Client: My target is a thioredoxin from Anaerolineales, and my binder is a nanobody.

Target sequence: MQTAPINVTNETVETAVLQANLPVLLDFWADWCPPCKMISRWLDKIAPDYANQLIIAKVDVTHDRTVADQFDVRSMPTLLWLVNGKVKYRLVEEFNEAELRTLLDSLLQDNMSTHNE

Starting nanobody: QVQLQESGGGLVQAGGSLRLSCTYSGQTFSIKLMGWFRQAPGKERETVATIYIRYGITQYADAVKGRFTISRDNAKDTVYLEMNSLKPEDTAVYYCASSGSLLLNAPYDNWGQGTQVTVSS

Where do they meet?

Consultant: Near the target's C-terminus, along a helix spanning Ala98 to Met112, a strand from Tyr89 to Leu91, and a loop carrying Glu93 and Phe95. Nanobody numbering is sequential. All structures and binding outcomes here are model predictions, not measurements.

Client: In the nanobody's CDR2, Tyr52 rests against target Leu103. What does Tyr52→Glu do?

Consultant: Computed binding goes down sharply, with no reliable placement on the target. A carboxylate probably suits that hydrophobic neighbor poorly.

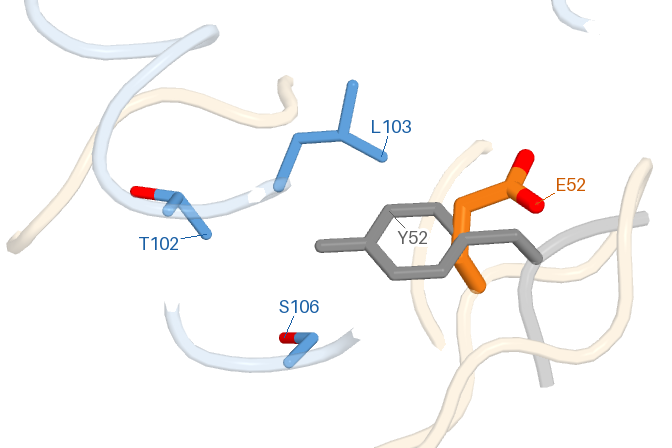
Tyr52→Glu near target Thr102, Leu103 and Ser106, with the old side chain gray, the new orange and target residues blue. Here and below, any dashes link polar atoms that lie close in one sampled model; the text goes by what most predictions agree on, which may be fewer bonds.

Client: And Tyr55→Ser with Ile57→Tyr, both in CDR2?

Consultant: Tyr55 covers target Arg90, Leu91 and Glu93, hydrogen-bonding to the last; Ile57 contacts target Tyr89, Ser106 and Leu107. This variant underperforms in silico, its position uncertain. Either losing one ring or accommodating another could be responsible.

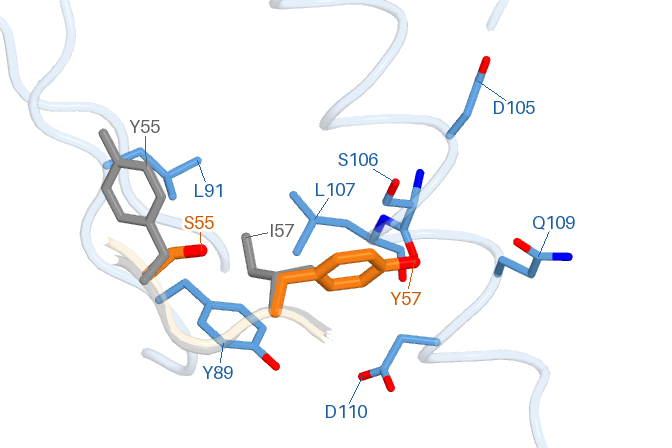
Tyr55→Ser and Ile57→Tyr overlaid on the parent pose, near target Tyr89, Leu91 and Leu107.

Client: What about Tyr52→Arg with Ile57→Val?

Consultant: These alter the contacts with target Leu103 and the Tyr89/Leu107 patch. The predicted loss is large, and no dependable pose emerges. Added charge and a shortened side chain may both weaken hydrophobic contact.

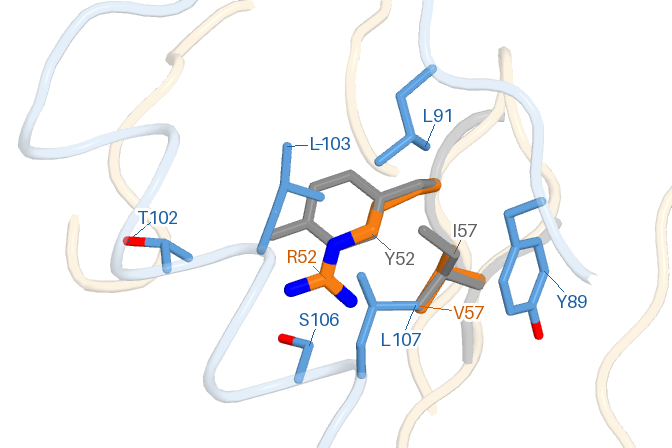
Tyr52→Arg and Ile57→Val overlaid on the parent pose, near target Tyr89, Leu103 and Leu107.

Client: At those same contacts, Tyr52→Trp with Ile57→Leu?

Consultant: This is expected to be a weaker binder, with unresolved placement. Both residues remain hydrophobic, so shape may matter too.

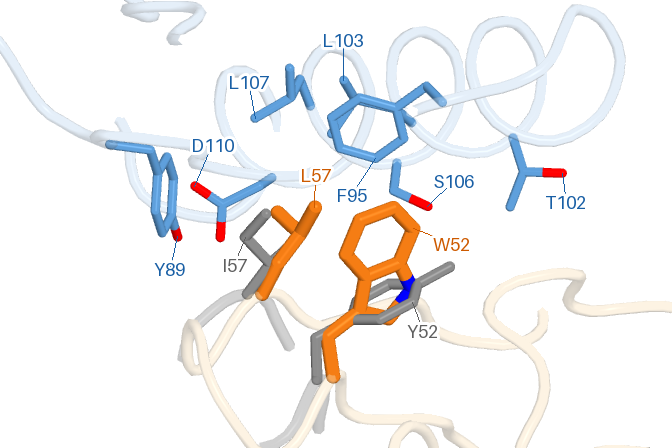
Tyr52→Trp and Ile57→Leu near target Tyr89, Leu103 and Leu107.

Client: Lys32 in CDR1 forms a salt bridge with target Glu93. How does Lys32→Asn fare?

Consultant: It is less likely to bind, by the model. The pose is uncertain, but short, neutral asparagine cannot supply that charge pairing.

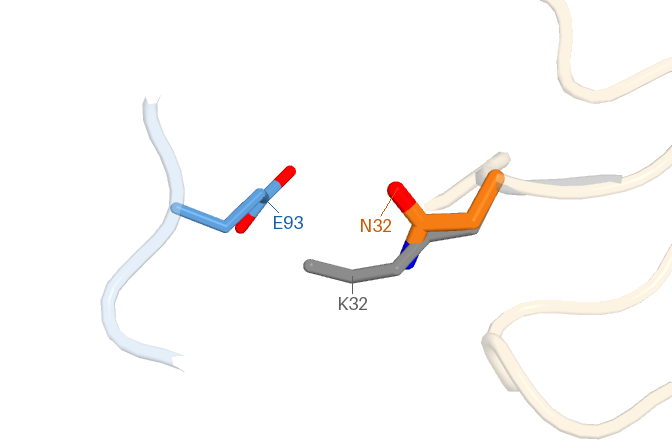
Lys32→Asn overlaid on the parent pose, near target Glu93.

Client: Thr58→His in CDR2, with Leu102→Tyr in CDR3?

Consultant: Thr58 grazes target Asp110, while Leu102 lies against target Phe95 and Glu99. Computed binding goes down, without a settled pose. Extra bulk at either position might interfere.

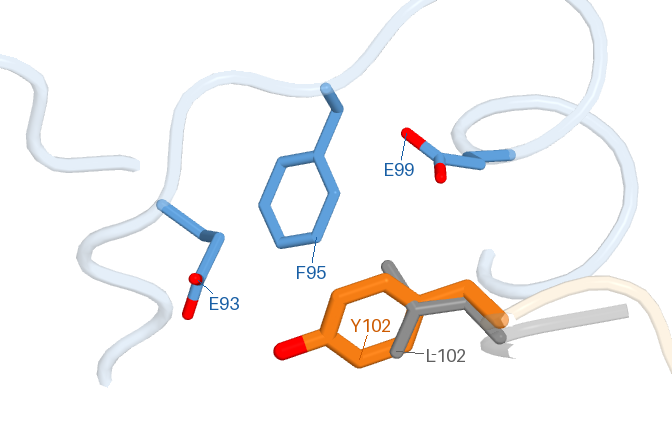
Leu102→Tyr near target Glu93, Phe95 and Glu99.

Client: Ile57→Trp with Gln59→Leu, whose original CDR2 residues both touch target Ser106?

Consultant: The pair underperforms badly in silico and cannot be placed reliably. Tryptophan could crowd the helix, though this variant doesn't separate the mutations.

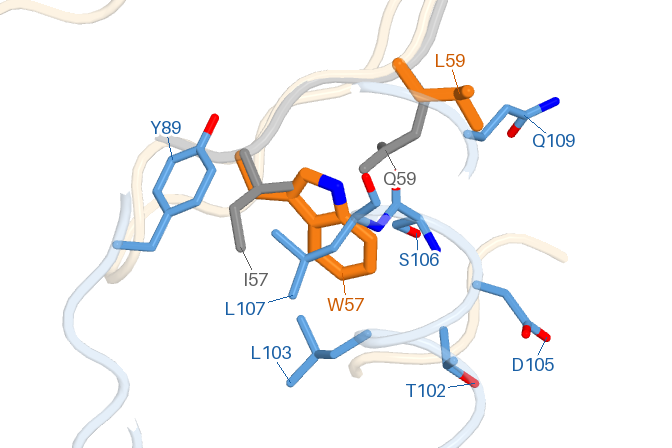
Ile57→Trp and Gln59→Leu overlaid on the parent pose, near target Tyr89, Ser106 and Leu107.

Client: Ile57→Leu with Leu104→Phe?

Consultant: Ile57 bridges the target's strand and helix; Leu104, in CDR3, meets target Thr102. The result is a predicted loss with no trustworthy pose. Altered branching or the larger ring may fit poorly.

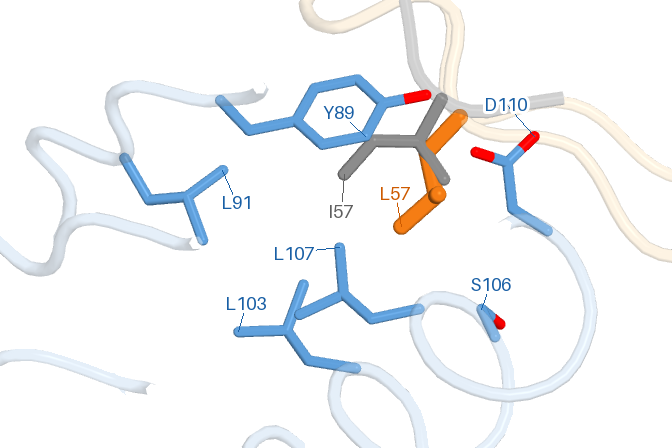
Ile57→Leu near target Tyr89, Ser106 and Leu107.

Client: Tyr55→Asn alone, where the ring covers target Arg90, Leu91 and Glu93?

Consultant: It is much less likely to bind, by the model, and placement is unclear. Asparagine can hydrogen-bond but, like serine, probably lacks the necessary reach and surface.

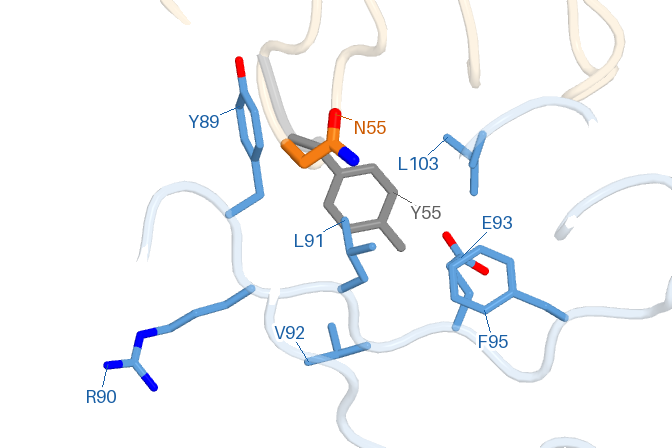
Tyr55→Asn overlaid on the parent pose, near target Arg90, Leu91 and Glu93.

Client: And Tyr52→Arg by itself, beside target Leu103?

Consultant: Computed binding falls, though less than with Ile57→Val included. The pose remains doubtful; neither charge seems to substitute for tyrosine here.

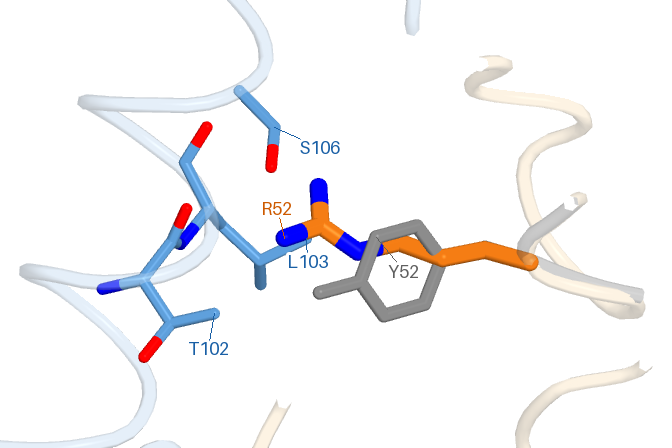
Tyr52→Arg overlaid on the parent pose, near target Thr102, Leu103 and Ser106.

Client: Lys32→Asp with Tyr52→Phe, at the contacts with target Glu93 and Leu103?

Consultant: Expect a far weaker binder, with no convincing placement. Aspartate could repel Glu93, and phenylalanine lacks tyrosine's hydroxyl, but their effects can't be separated.

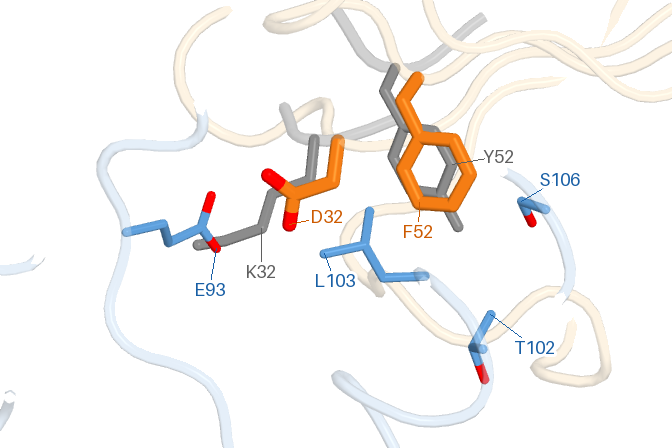
Lys32→Asp and Tyr52→Phe near target Glu93, Thr102 and Leu103.

Client: Thr58→Pro with Leu103→Asn?

Consultant: Thr58 brushes target Asp110, and the binder's Leu103, in CDR3, contacts target Ala98 and Glu99. The predicted gain is large, making this the parent sequence. Pro58 settles against Asp110, while Asn103 only skims target Ala98, Glu99 and Thr102. Binder Tyr52 gains hydrogen bonds to target Thr102's side chain and backbone, and target Leu103's backbone. Proline may stiffen CDR2, or asparagine may let the loops reseat; neither is isolated.

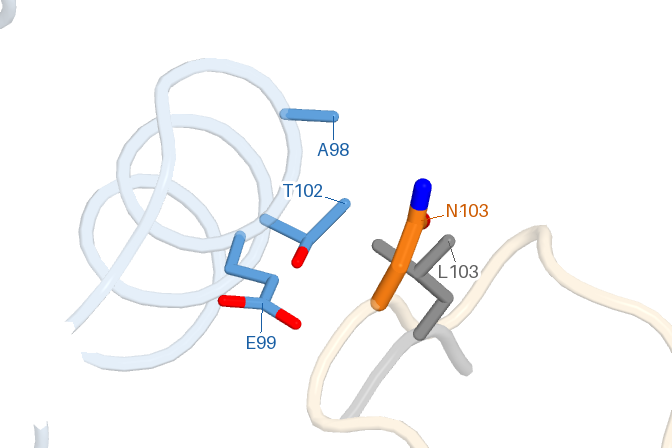
Leu103→Asn near target Ala98, Glu99 and Thr102.

Client: Ile57→Glu with Gln59→Phe?

Consultant: Ile57 still meets target Tyr89, Ser106 and Leu107, and Gln59 now hydrogen-bonds to Ser106. Computed binding drops steeply, leaving the pose undetermined. Charge against a largely hydrophobic patch is a plausible cause, though phenylalanine may contribute.

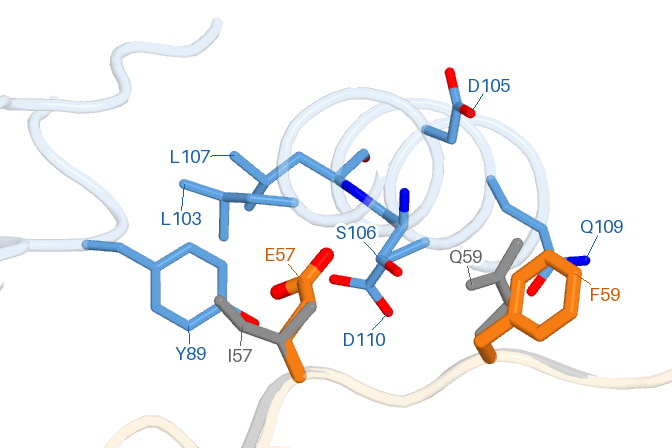
Ile57→Glu and Gln59→Phe overlaid on the parent pose, near target Tyr89, Ser106 and Leu107.

Client: Gln59→Leu alone, at that hydrogen bond to target Ser106?

Consultant: It strongly outperforms in silico and becomes the parent sequence. Leu59 lies against target Ser106 and Gln109, and framework Tyr60 also reaches Gln109, although Tyr52 loses its bond to target Thr102's backbone. Broader contact along the helix apparently outweighs the lost hydrogen bonds. This casts suspicion on Ile57→Trp in the earlier pairing, though the parent differed.

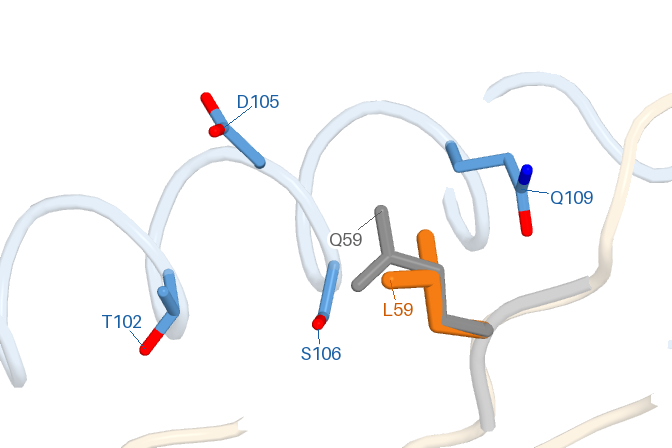
Gln59→Leu near target Asp105, Ser106 and Gln109.

Client: Arg54→Thr with Leu104→Val?

Consultant: Arg54, in CDR2, forms a salt bridge with target Glu93, and Leu104 touches target Thr102. The variant is more likely to bind, by the model, and is carried forward. Thr54 makes no lasting contact. Val104 keeps touching Thr102 and adds a backbone hydrogen bond to it, while binder Leu102's backbone bonds to target Glu99 and Thr102. Smaller valine may let CDR3 approach more closely, but the credit could belong to either mutation.

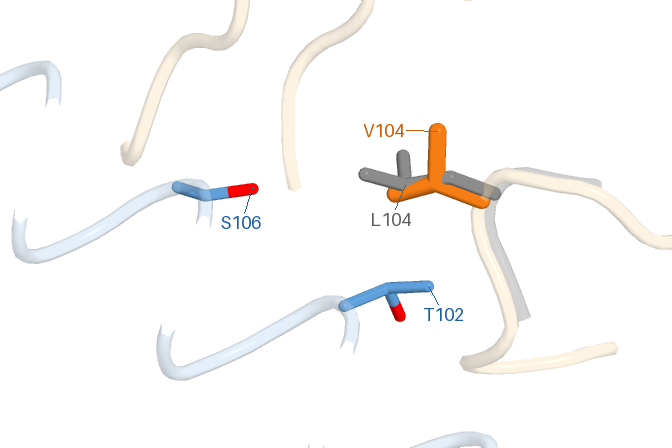
Leu104→Val near target Thr102 and Ser106.

Client: Tyr52→His with Asn103→Leu?

Consultant: Tyr52 hydrogen-bonds to target Thr102 and Leu103's backbone; Asn103 lightly touches the helix. This brings a large predicted loss. His52 merely grazes target Glu93, while the restored leucine contacts Ala98 and Glu99. Binder Tyr55 loses its hydrogen bond to Glu93, and binder Leu102 loses its Glu93 contact and backbone bond to Glu99. Histidine may be too short to anchor the helix, though the reversion could also matter.

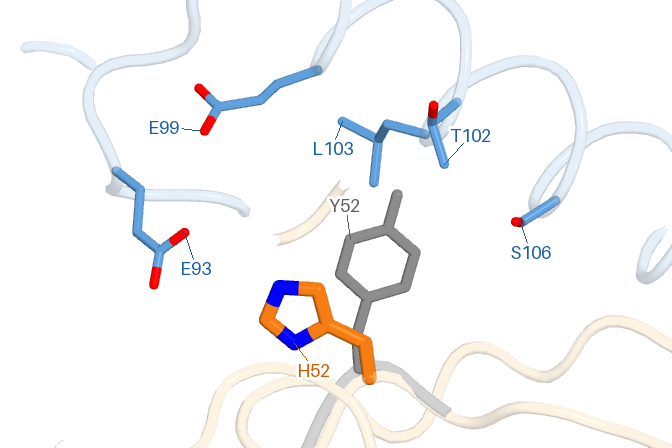
Tyr52→His near target Glu93, Thr102 and Leu103.

Client: Leu59→Asp with Ser101→Asp?

Consultant: Leu59 contacts target Ser106 and Gln109; Ser101, in CDR3, brushes target Glu99. A much weaker binder is expected, with no clear pose. Both add negative charge near a helix already bearing Glu99, Asp105 and Asp110, so repulsion is plausible.

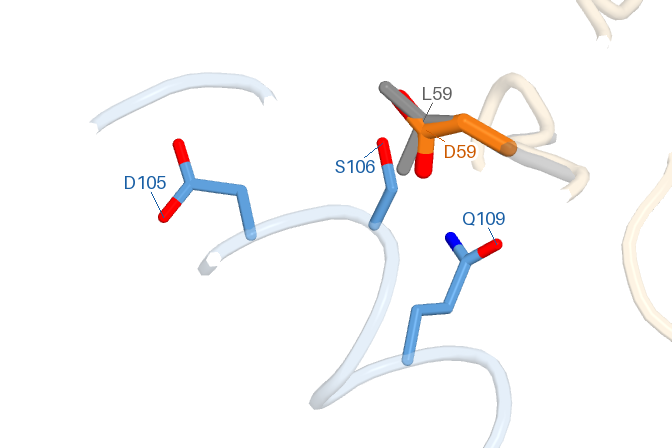
Leu59→Asp overlaid on the parent pose, near target Asp105, Ser106 and Gln109.

Client: Gly56→Val in CDR2, with Leu102→Lys?

Consultant: Gly56 skims target Tyr89. Binder Leu102 meets target Glu93, Phe95 and Glu99, with backbone bonds to Glu99 and Thr102. Computed binding goes down heavily. Val56 still only skims Tyr89. Lys102 gains a salt bridge to Glu93 and a bond to Glu94's backbone, but loses the backbone bond to Glu99, and binder Tyr55 leaves target Arg90. The contacts don't fully explain this; valine might strain the loop, or lysine might be costly to bury.

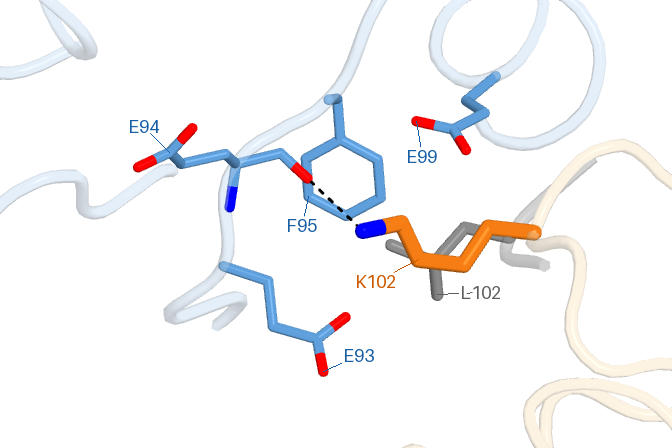
Leu102→Lys near target Glu93, Glu94, Phe95 and Glu99.

Client: Leu59→Tyr, against target Ser106 and Gln109?

Consultant: Computed binding is about unchanged, so the parent sequence stays. Tyrosine touches the same residues, suggesting room for a ring but no added benefit.

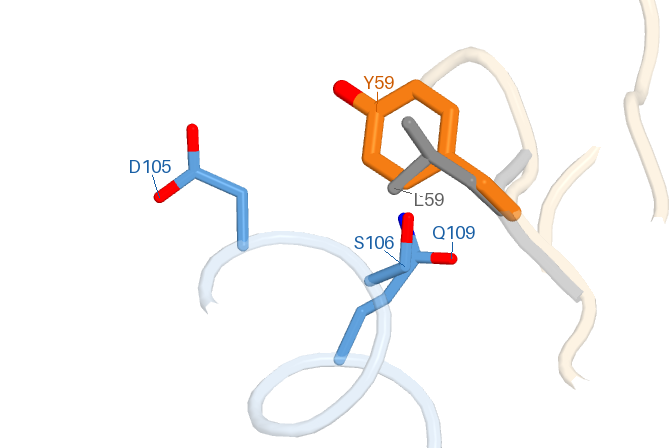
Leu59→Tyr near target Asp105, Ser106 and Gln109.

Client: Which design is best overall?

Consultant: The one carrying Arg54→Thr, Thr58→Pro, Gln59→Leu, Leu103→Asn and Leu104→Val. It far outperforms the start in silico, with a confidently modelled interface.

Final nanobody: QVQLQESGGGLVQAGGSLRLSCTYSGQTFSIKLMGWFRQAPGKERETVATIYITYGIPLYADAVKGRFTISRDNAKDTVYLEMNSLKPEDTAVYYCASSGSLNVNAPYDNWGQGTQVTVSS

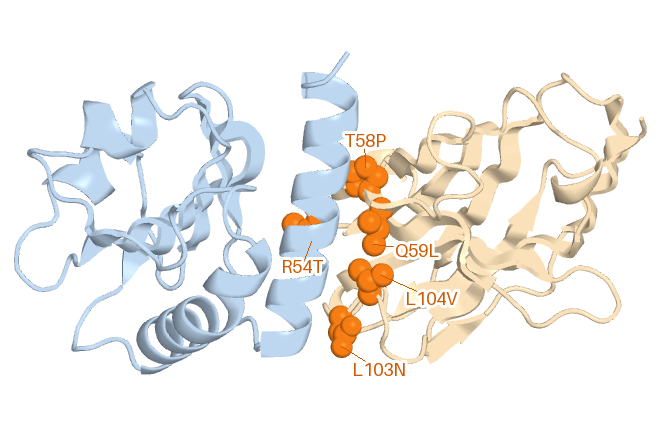
The final complex, with the target pale blue, the binder pale orange and side chains differing from the start as orange spheres.

Client: What does this target want from a binder?

Consultant: The predictions favor tyrosine at binder position 52, for contact and hydrogen bonding with the helix, and at 55, covering the strand and loop. They favor Lys32 opposite target Glu93, whereas Arg54's salt bridge appears dispensable. Position 59 suits leucine or tyrosine against target Ser106 and Gln109.

Ile57 and Leu102 appear worth keeping for their hydrophobic contacts, though their replacements all come in pairs. Pro58 with Asn103, and Thr54 with Val104, are likewise supported only as pairs, with CDR3's backbone hydrogen-bonding to the helix.

The predictions argue against charge at 52, small polar residues at 55 and losing the positive charge at 32. More tentatively, they discourage large rings at 57 and added acidic residues facing the helix.